Interviewer: What is the target, and where does the binder sit?

Designer: It is a Cupin 2 conserved barrel domain protein from Cyanophyceae, possibly just one domain of it. The binder, a nanobody, covers strands and loops where hydrophobic side chains lie among charged ones. All binding effects here come from structure prediction, as do the structures, and none is measured.

Interviewer: The target sequence is: MVATLASPPTTSIHLPDLIQYPASGVYSRILARDAVCRSSLFCLTAGTEIDKHTAPHNATIHIVEGAGKLTFQNEARFLEAGRFITVPAQIPYAIKALSNMTFVLTHSVNI

The starting nanobody, numbered sequentially rather than by an antibody scheme, is: DVQLQESGGGSVQAGGSLTLSCTASGLVYGIPLSGWYRQAPGKERELIATILRGGTTDYKDSVQGRFIITRDNTGDNTKSTVTLQMNRLKPEDTAVYYCNTFDSKTDEETWGQGTRVTVSS

Here is the predicted structure of the unmutated complex.
């Protein structure tokens, strides 16, 4: 039945409703996923560090609230609400939350 | 470049209070975040309080309820003074205290030189 193969409906999520900060560390959840792309919400309690690591896919990071620091290669970027950052595949990066901070991270398999 | 000047450190008996100040100058777009860190003898530097451009504050559990961070942006756009009011001080609060901020245009992180706080029992 071809009608059951229709494109999935548009999903709309109000991100503030999902934001949670643990006593320490990271809370995360998947927001959307398909065959080539995954978007996840990350909530980092102030002082939390995500250590330097690499990923096999390009990533984008969109800061929803709070502030932090992104370090990649020999550069650092200040993170604040409204920042949109791209990190190419295989480039090591680290994140430090300088306040309670929430971001959306999207991984793609392209490029 | 942003420049930071710290003041207010000193010695105090346990239970006492101190106020630290950090004046930042040289801003183009204002300070997006100011933070206070401390480094106790033999320990790593730790973030204890932050204040964001919008006024939101965050505190490490060990100082929550005793320390108060505030910011005064009196004037147009070239100076910001951040204070850390430290109440009910304990010997464990003995440390060198550093203020920190970022220049939002250059992404440069700037640190103060540190001010020593000693709390005697």
């Amino acid at each position: 039945m071809v009608a059951t193969l229709a494109s999935p409906p548009t999903t709309s999520i109000h991100l503030p409703d999902l934001i949670q900060y643990p006593a320490s560390g990271v809370y995360s959840r998947i927001l959307a996923r398909d065959a080539v792309c995954r978007s996840s919400l990350f909530c980092l309690t102030a002082g939390t560090e995500i250590d330097k690591h690499t990923a096999p896919h390009n990533a984008t990071i969109h800061i929803v609230e709070g502030a932090g620091k992104l370090t990649f290669q020999n550069e650092a970027r200040f993170l604040e609400a409204g920042r949109f950052i791209t990190v190419p595949a295989q480039i090591p990066y680290a994140i430090k939350a300088l306040s309670n901070m929430t971001f959306v991270l999207t991984h793609s398999v392209n490029i | 470049d942003v420049q930071l000047q710290e003041s207010g450190g000193g010695s105090v008996q346990a239970g006492g209070s101190l106020t630290l100040s950090c004046t930042a100058s040289g801003l183009v777009y204002g300070i997006p975040l100011s933070g206070w860190y401390r480094q106790a003898p033999g320990k790593e530097r730790e973030l204890i309080a932050t204040i964001l451009r919008g006024g939101t504050t965050d505190y490490k559990d060990s100082v929550q309820g005793r320390f108060i961070i505030t910011r005064d942006n009196t004037g147009d756009n070239t100076k910001s003074t951040v204070t850390l009011q430290m109440n009910r001080l304990k010997p464990e609060d003995t440390a060198v205290y550093y203020c920190n901020t970022f220049d939002s245009k250059t992404d440069e992180e700037t640190w103060g030189q540190g001010t020593r706080v000693t709390v005697s029992s």

The first trial mutates the binder with D58E and F102L. What happens?

Designer: D58, in CDR2, touches target A46 and S99 and hydrogen-bonds to the N100 backbone. F102, in CDR3, rests against target K69, F78 and L98. Computed binding goes down, and no reliable pose emerges. Leucine may cover that patch less well than a ring.

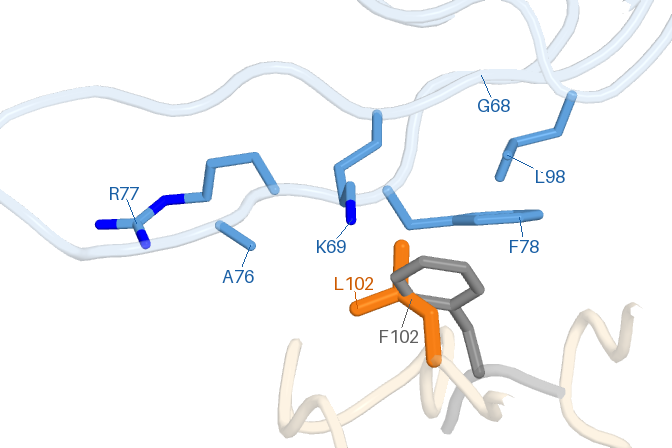
F102L beside target K69, F78 and L98, with the old side chain gray, the new one orange and target residues blue. Each close-up shows one of several predicted models, with close polar atoms joined by dashes; the discussion ignores those that don't recur across predictions.

Interviewer: What about L52R with D58H?

Designer: L52, in CDR2, lies against target G66 and S99, while D58 reaches the N100 backbone. The pair comes out behind in the prediction, with its placement uncertain. Arginine's charge may be unwelcome in a close packing role.

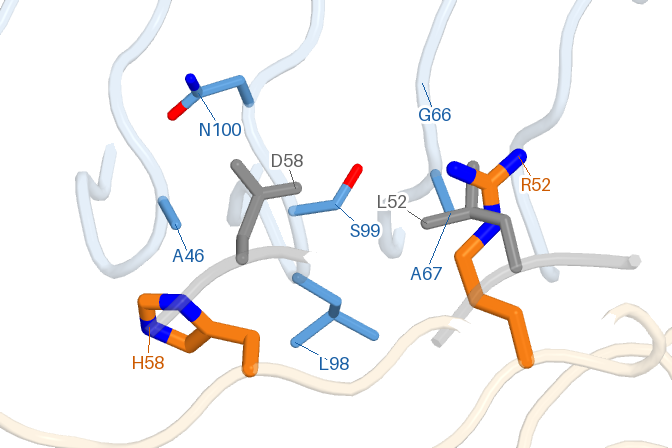
D58H and L52R near target A46, G66, S99 and N100.

Interviewer: And R53A with S104I?

Designer: R53, in CDR2, forms a salt bridge with target E80, and S104, in CDR3, hydrogen-bonds through its backbone to target R83. Predicted affinity is lower. The new contacts are unclear, but alanine cannot keep the bridge, which may contribute.

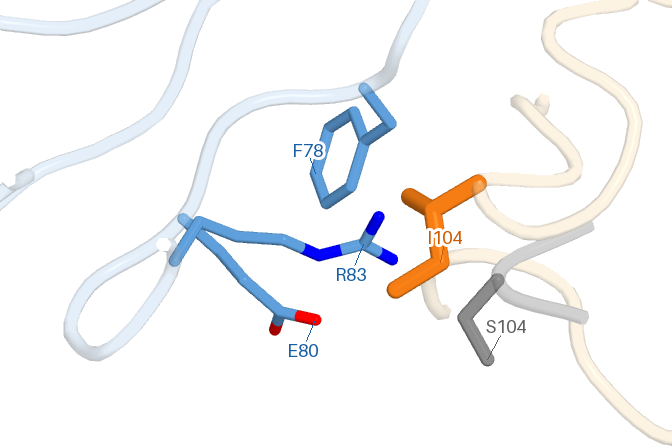
S104I laid onto the earlier pose, near target F78, E80 and R83.

Interviewer: How do D58Y and E109G fare?

Designer: D58 meets the target loop at S99 and N100, and E109, in CDR3, pairs with target K69. The variant is inferior by the score and has no dependable pose. Tyrosine may crowd the loop, while glycine gives up the charge pair.

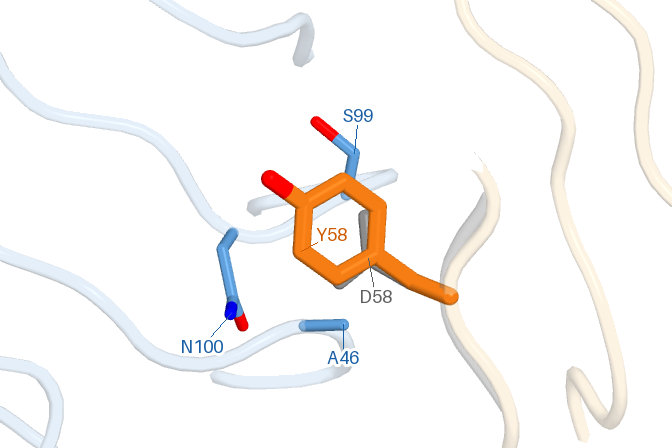
D58Y overlaid on the earlier pose, with target A46, S99 and N100.

Interviewer: What do R53Q and F102G do?

Designer: They replace the arginine bridging to target E80 and the ring covering K69, F78 and L98. This is predicted to impair binding. The geometry is unresolved, and losing either the charge or the ring could be responsible.

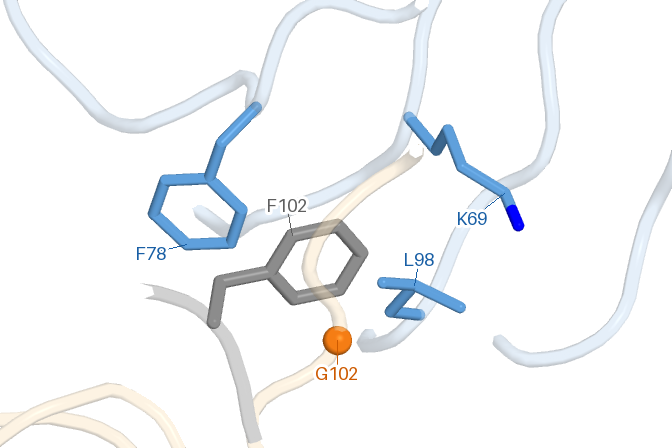
F102G placed on the earlier pose, beside target K69, F78 and L98.

Interviewer: And T50S with F102I?

Designer: T50, in CDR2, hydrogen-bonds to the backbone of target L98, a residue F102 also touches. Computed binding goes down, without a trustworthy pose. Serine keeps a hydroxyl, but both mutations trim nonpolar surface, perhaps loosening the fit around L98.

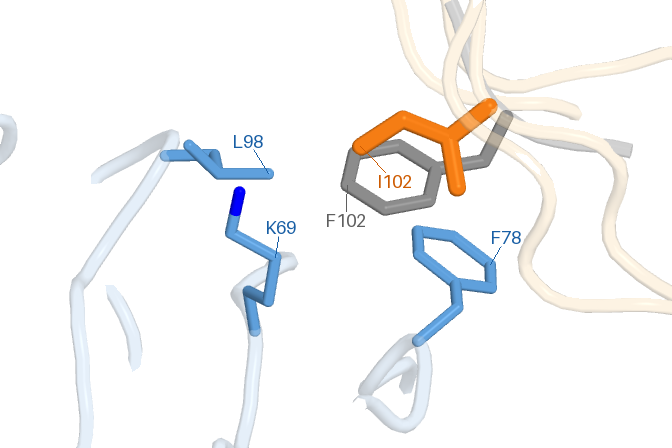
F102I with target K69, F78 and L98.

Interviewer: What comes of R53L with F102Y?

Designer: Again these are the partner of target E80 and the ring against F78. The design comes out behind in the prediction and cannot be placed with confidence. Tyrosine is still aromatic, so the cost may lie in its hydroxyl or in the missing salt bridge.

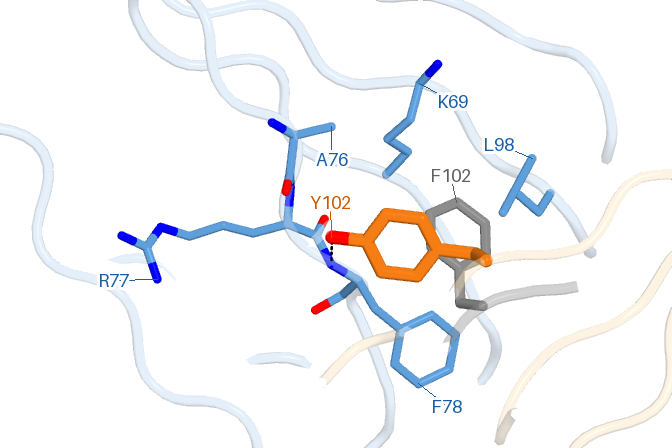
F102Y among target K69, A76, F78 and L98.

Interviewer: How about L33R and D107Y?

Designer: L33, in CDR1, sits against target F78 and L98. D107, in CDR3, touches target R77, hydrogen-bonds to the F78 backbone and forms a salt bridge with R83. Predicted affinity is lower, with no clear pose. Putting charge on a hydrophobic patch and removing it beside R83 are both plausible causes.

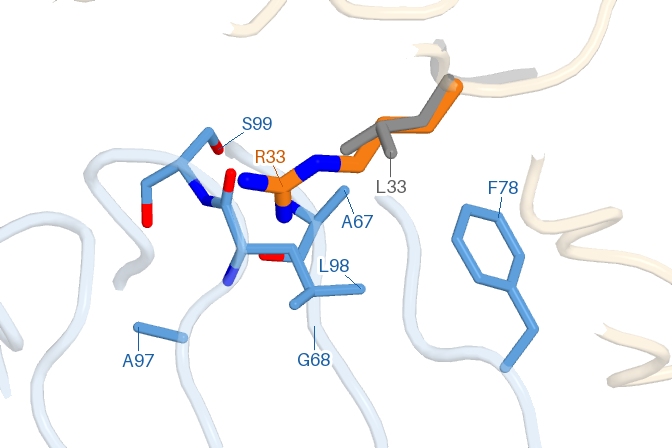
L33R superimposed on the earlier pose, near target F78 and L98.

Interviewer: And P32Y with S104Y?

Designer: P32, in CDR1, leans on target F78, and the S104 backbone bonds to target R83. The pair is inferior by the score. Its contacts are uncertain, though two bulky rings may not fit here.

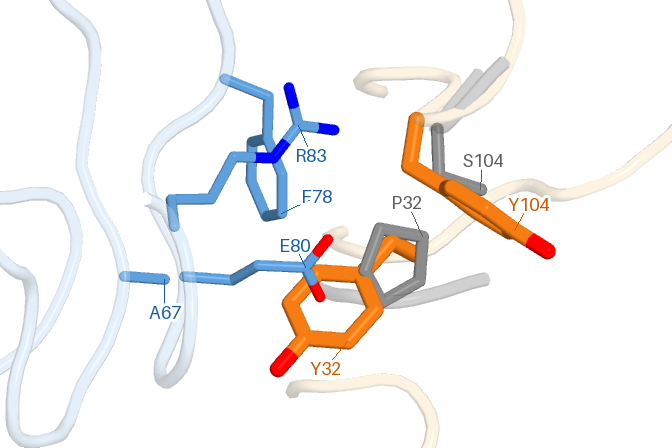
S104Y and P32Y around target F78, E80 and R83.

Interviewer: What about F102W with D103S?

Designer: F102 covers target K69, F78 and L98, while its neighbor D103 has no steady target contact. Computed binding goes up, and this becomes the working design. W102 keeps those partners and adds target A76, although binder E109 loses its bridge to K69. S103 makes no lasting contact. The broader ring probably fills the patch better, but neither mutation is tested alone.

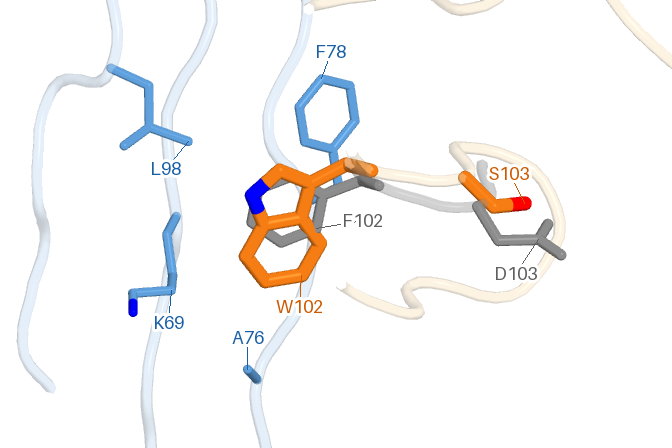
F102W and D103S with target K69, A76, F78 and L98.

Interviewer: From there, what do D58S and S103N do?

Designer: D58 now touches target A46, S99 and N100, hydrogen-bonding to the last, and S103 has no regular partner. The variant comes out ahead in the prediction, so both mutations carry forward. S58 touches only S99, N103 stays unengaged, and binder E109 regains target K69. Contacts alone do not explain the gain, though a small, neutral residue may suit that target loop.

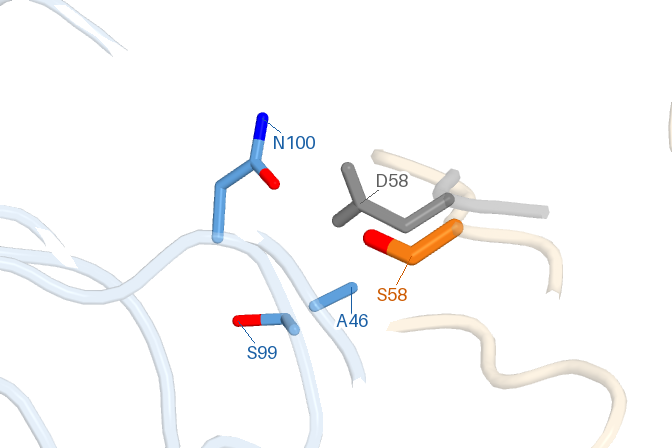
D58S beside target A46, S99 and N100.

Interviewer: And P32L with T50Y?

Designer: P32 touches target F78, and T50 both nestles against target L98 and bonds to its backbone. Predicted affinity is far lower than for the working design, and no credible pose appears. Tyrosine probably cannot put its hydroxyl where threonine does.

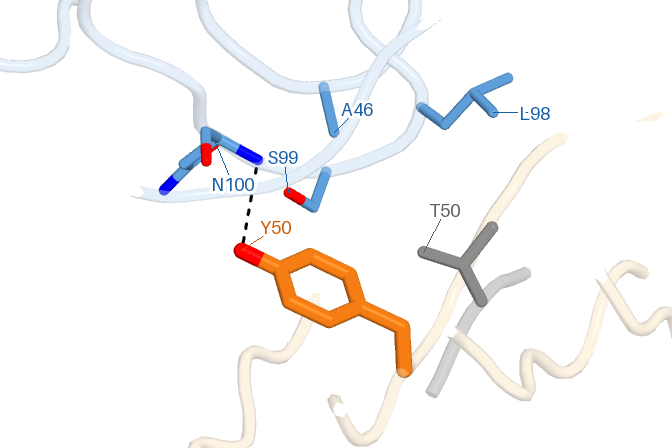
T50Y near target A46, L98, S99 and N100.

Interviewer: How do R53D and E109Y fare?

Designer: R53 has no steady contact in this working design, while E109 pairs with target K69. Computed binding goes down sharply, leaving the arrangement uncertain. Aspartate might repel target E80, and tyrosine cannot replace the charge facing K69.

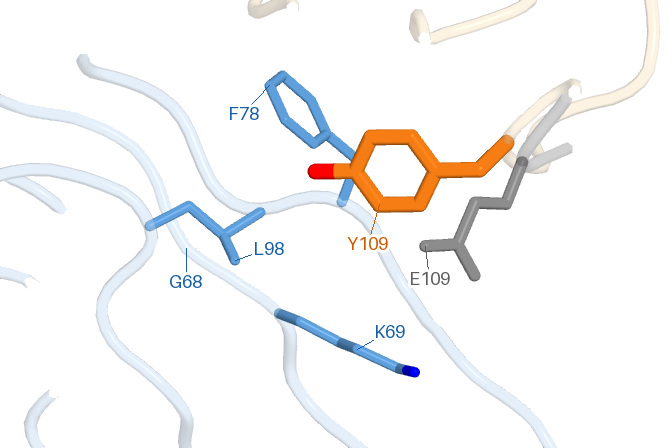
E109Y laid onto the earlier pose, with target K69, F78 and L98.

Interviewer: What about P32S with D107Y?

Designer: P32 meets target F78, and D107 engages R77, the F78 backbone and R83. The result is far inferior by the score. S32 still touches F78, but Y107 only grazes R83. Binder L52, S104 and E109 also lose their respective links to target S99, R83 and K69, suggesting that the aspartate steadies the wider interface.

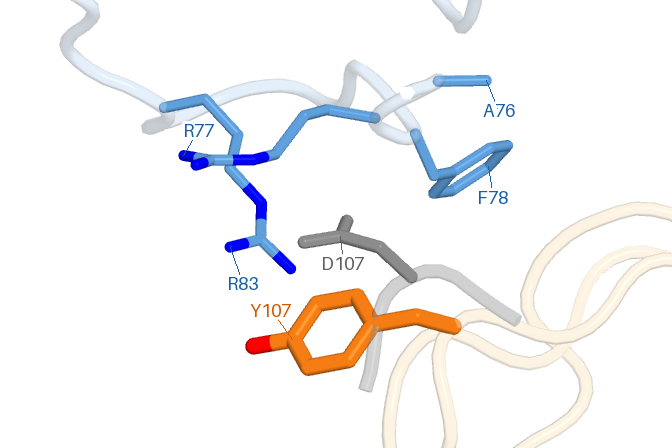
D107Y beside target R77, F78 and R83.

Interviewer: And P32V with S58N?

Designer: P32 rests on target F78, and S58 on target S99. These mutations are predicted to impair binding greatly. V32 keeps F78, N58 adds target A46, and W102 gains target R77, but binder S104 loses its contact with F78 and its bond to R83. The bulkier side chains may shift the binder, so added contacts need not help.

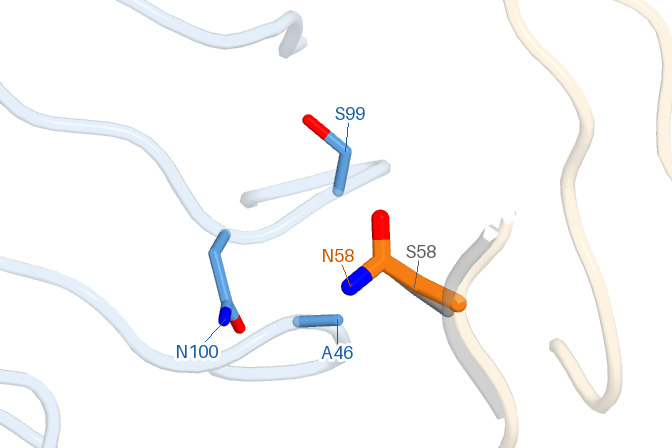
S58N with target A46, S99 and N100.

Interviewer: What happens with T50E and D107G?

Designer: T50 and D107 bond to the target backbone at L98 and F78 respectively, and D107 also pairs with R83. The variant comes out far behind in the prediction, with no settled pose. Glycine cannot make those side-chain bonds, and glutamate is probably a poor neighbor for hydrophobic L98.

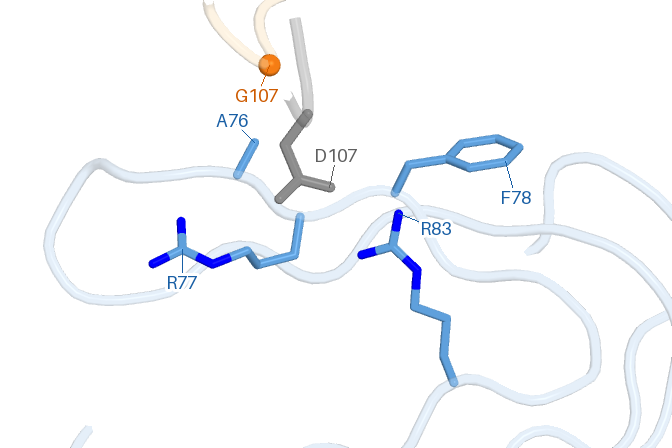
D107G overlaid on the earlier pose, near target R77, F78 and R83.

Interviewer: And G30N with P32G?

Designer: G30, in CDR1, has no steady target contact, and P32 lies on target F78. Predicted affinity is higher, and both mutations join the working design. N30 finds no stable partner and G32 only brushes F78. Binder R53 regains its bridge to target E80, while S104 trades its F78 contact for a hydrogen bond to E80. Perhaps a reshaped CDR1 lets the other loops settle there.

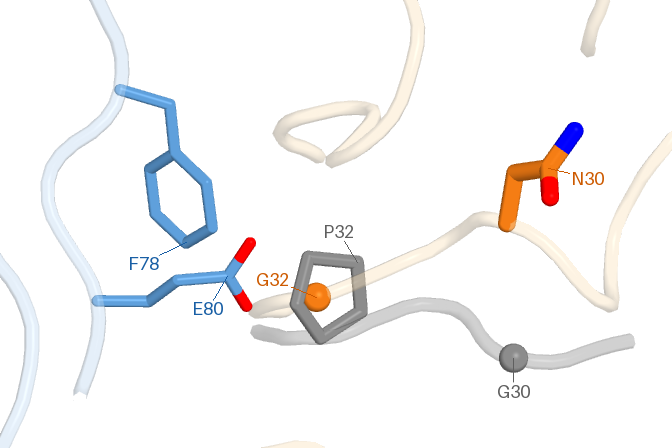
P32G and G30N with target F78 and E80.

Interviewer: Which design is best overall?

Designer: That one, carrying G30N, P32G, D58S, F102W and D103N relative to the start. It is far superior to the start by the score, though its predicted interface is only moderately confident.

Its sequence is: DVQLQESGGGSVQAGGSLTLSCTASGLVYNIGLSGWYRQAPGKERELIATILRGGTTSYKDSVQGRFIITRDNTGDNTKSTVTLQMNRLKPEDTAVYYCNTWNSKTDEETWGQGTRVTVSS

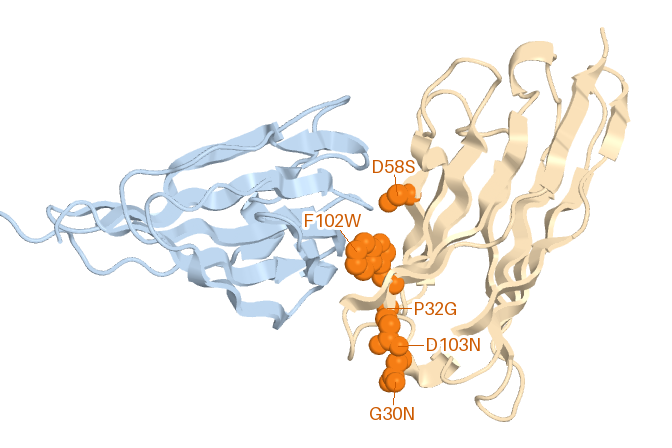
The whole final complex, with the target pale blue, the binder pale orange and side chains that differ from the start as orange spheres.

Interviewer: So what does this target want from a binder?

Designer: The predictions favor hydrophobic cover for target F78 and L98, from binder L33 and a broad ring such as W102, with framework L47 also meeting L98. Along the target loop from L98 to N100, they favor compact hydroxyl side chains at binder positions 50 and 58, and leucine at 52. Polar contacts complete the site: binder D107 holds target R83 and the F78 backbone, R53 pairs with E80, and S104 bonds to both E80 and R83.

They disfavor shrinking binder position 102, removing the acid at 107, putting charge at 33, 50 or 52, and adding bulk at 32, 50, 58 or 104. Since every mutation comes paired with another, each of these preferences remains an inference.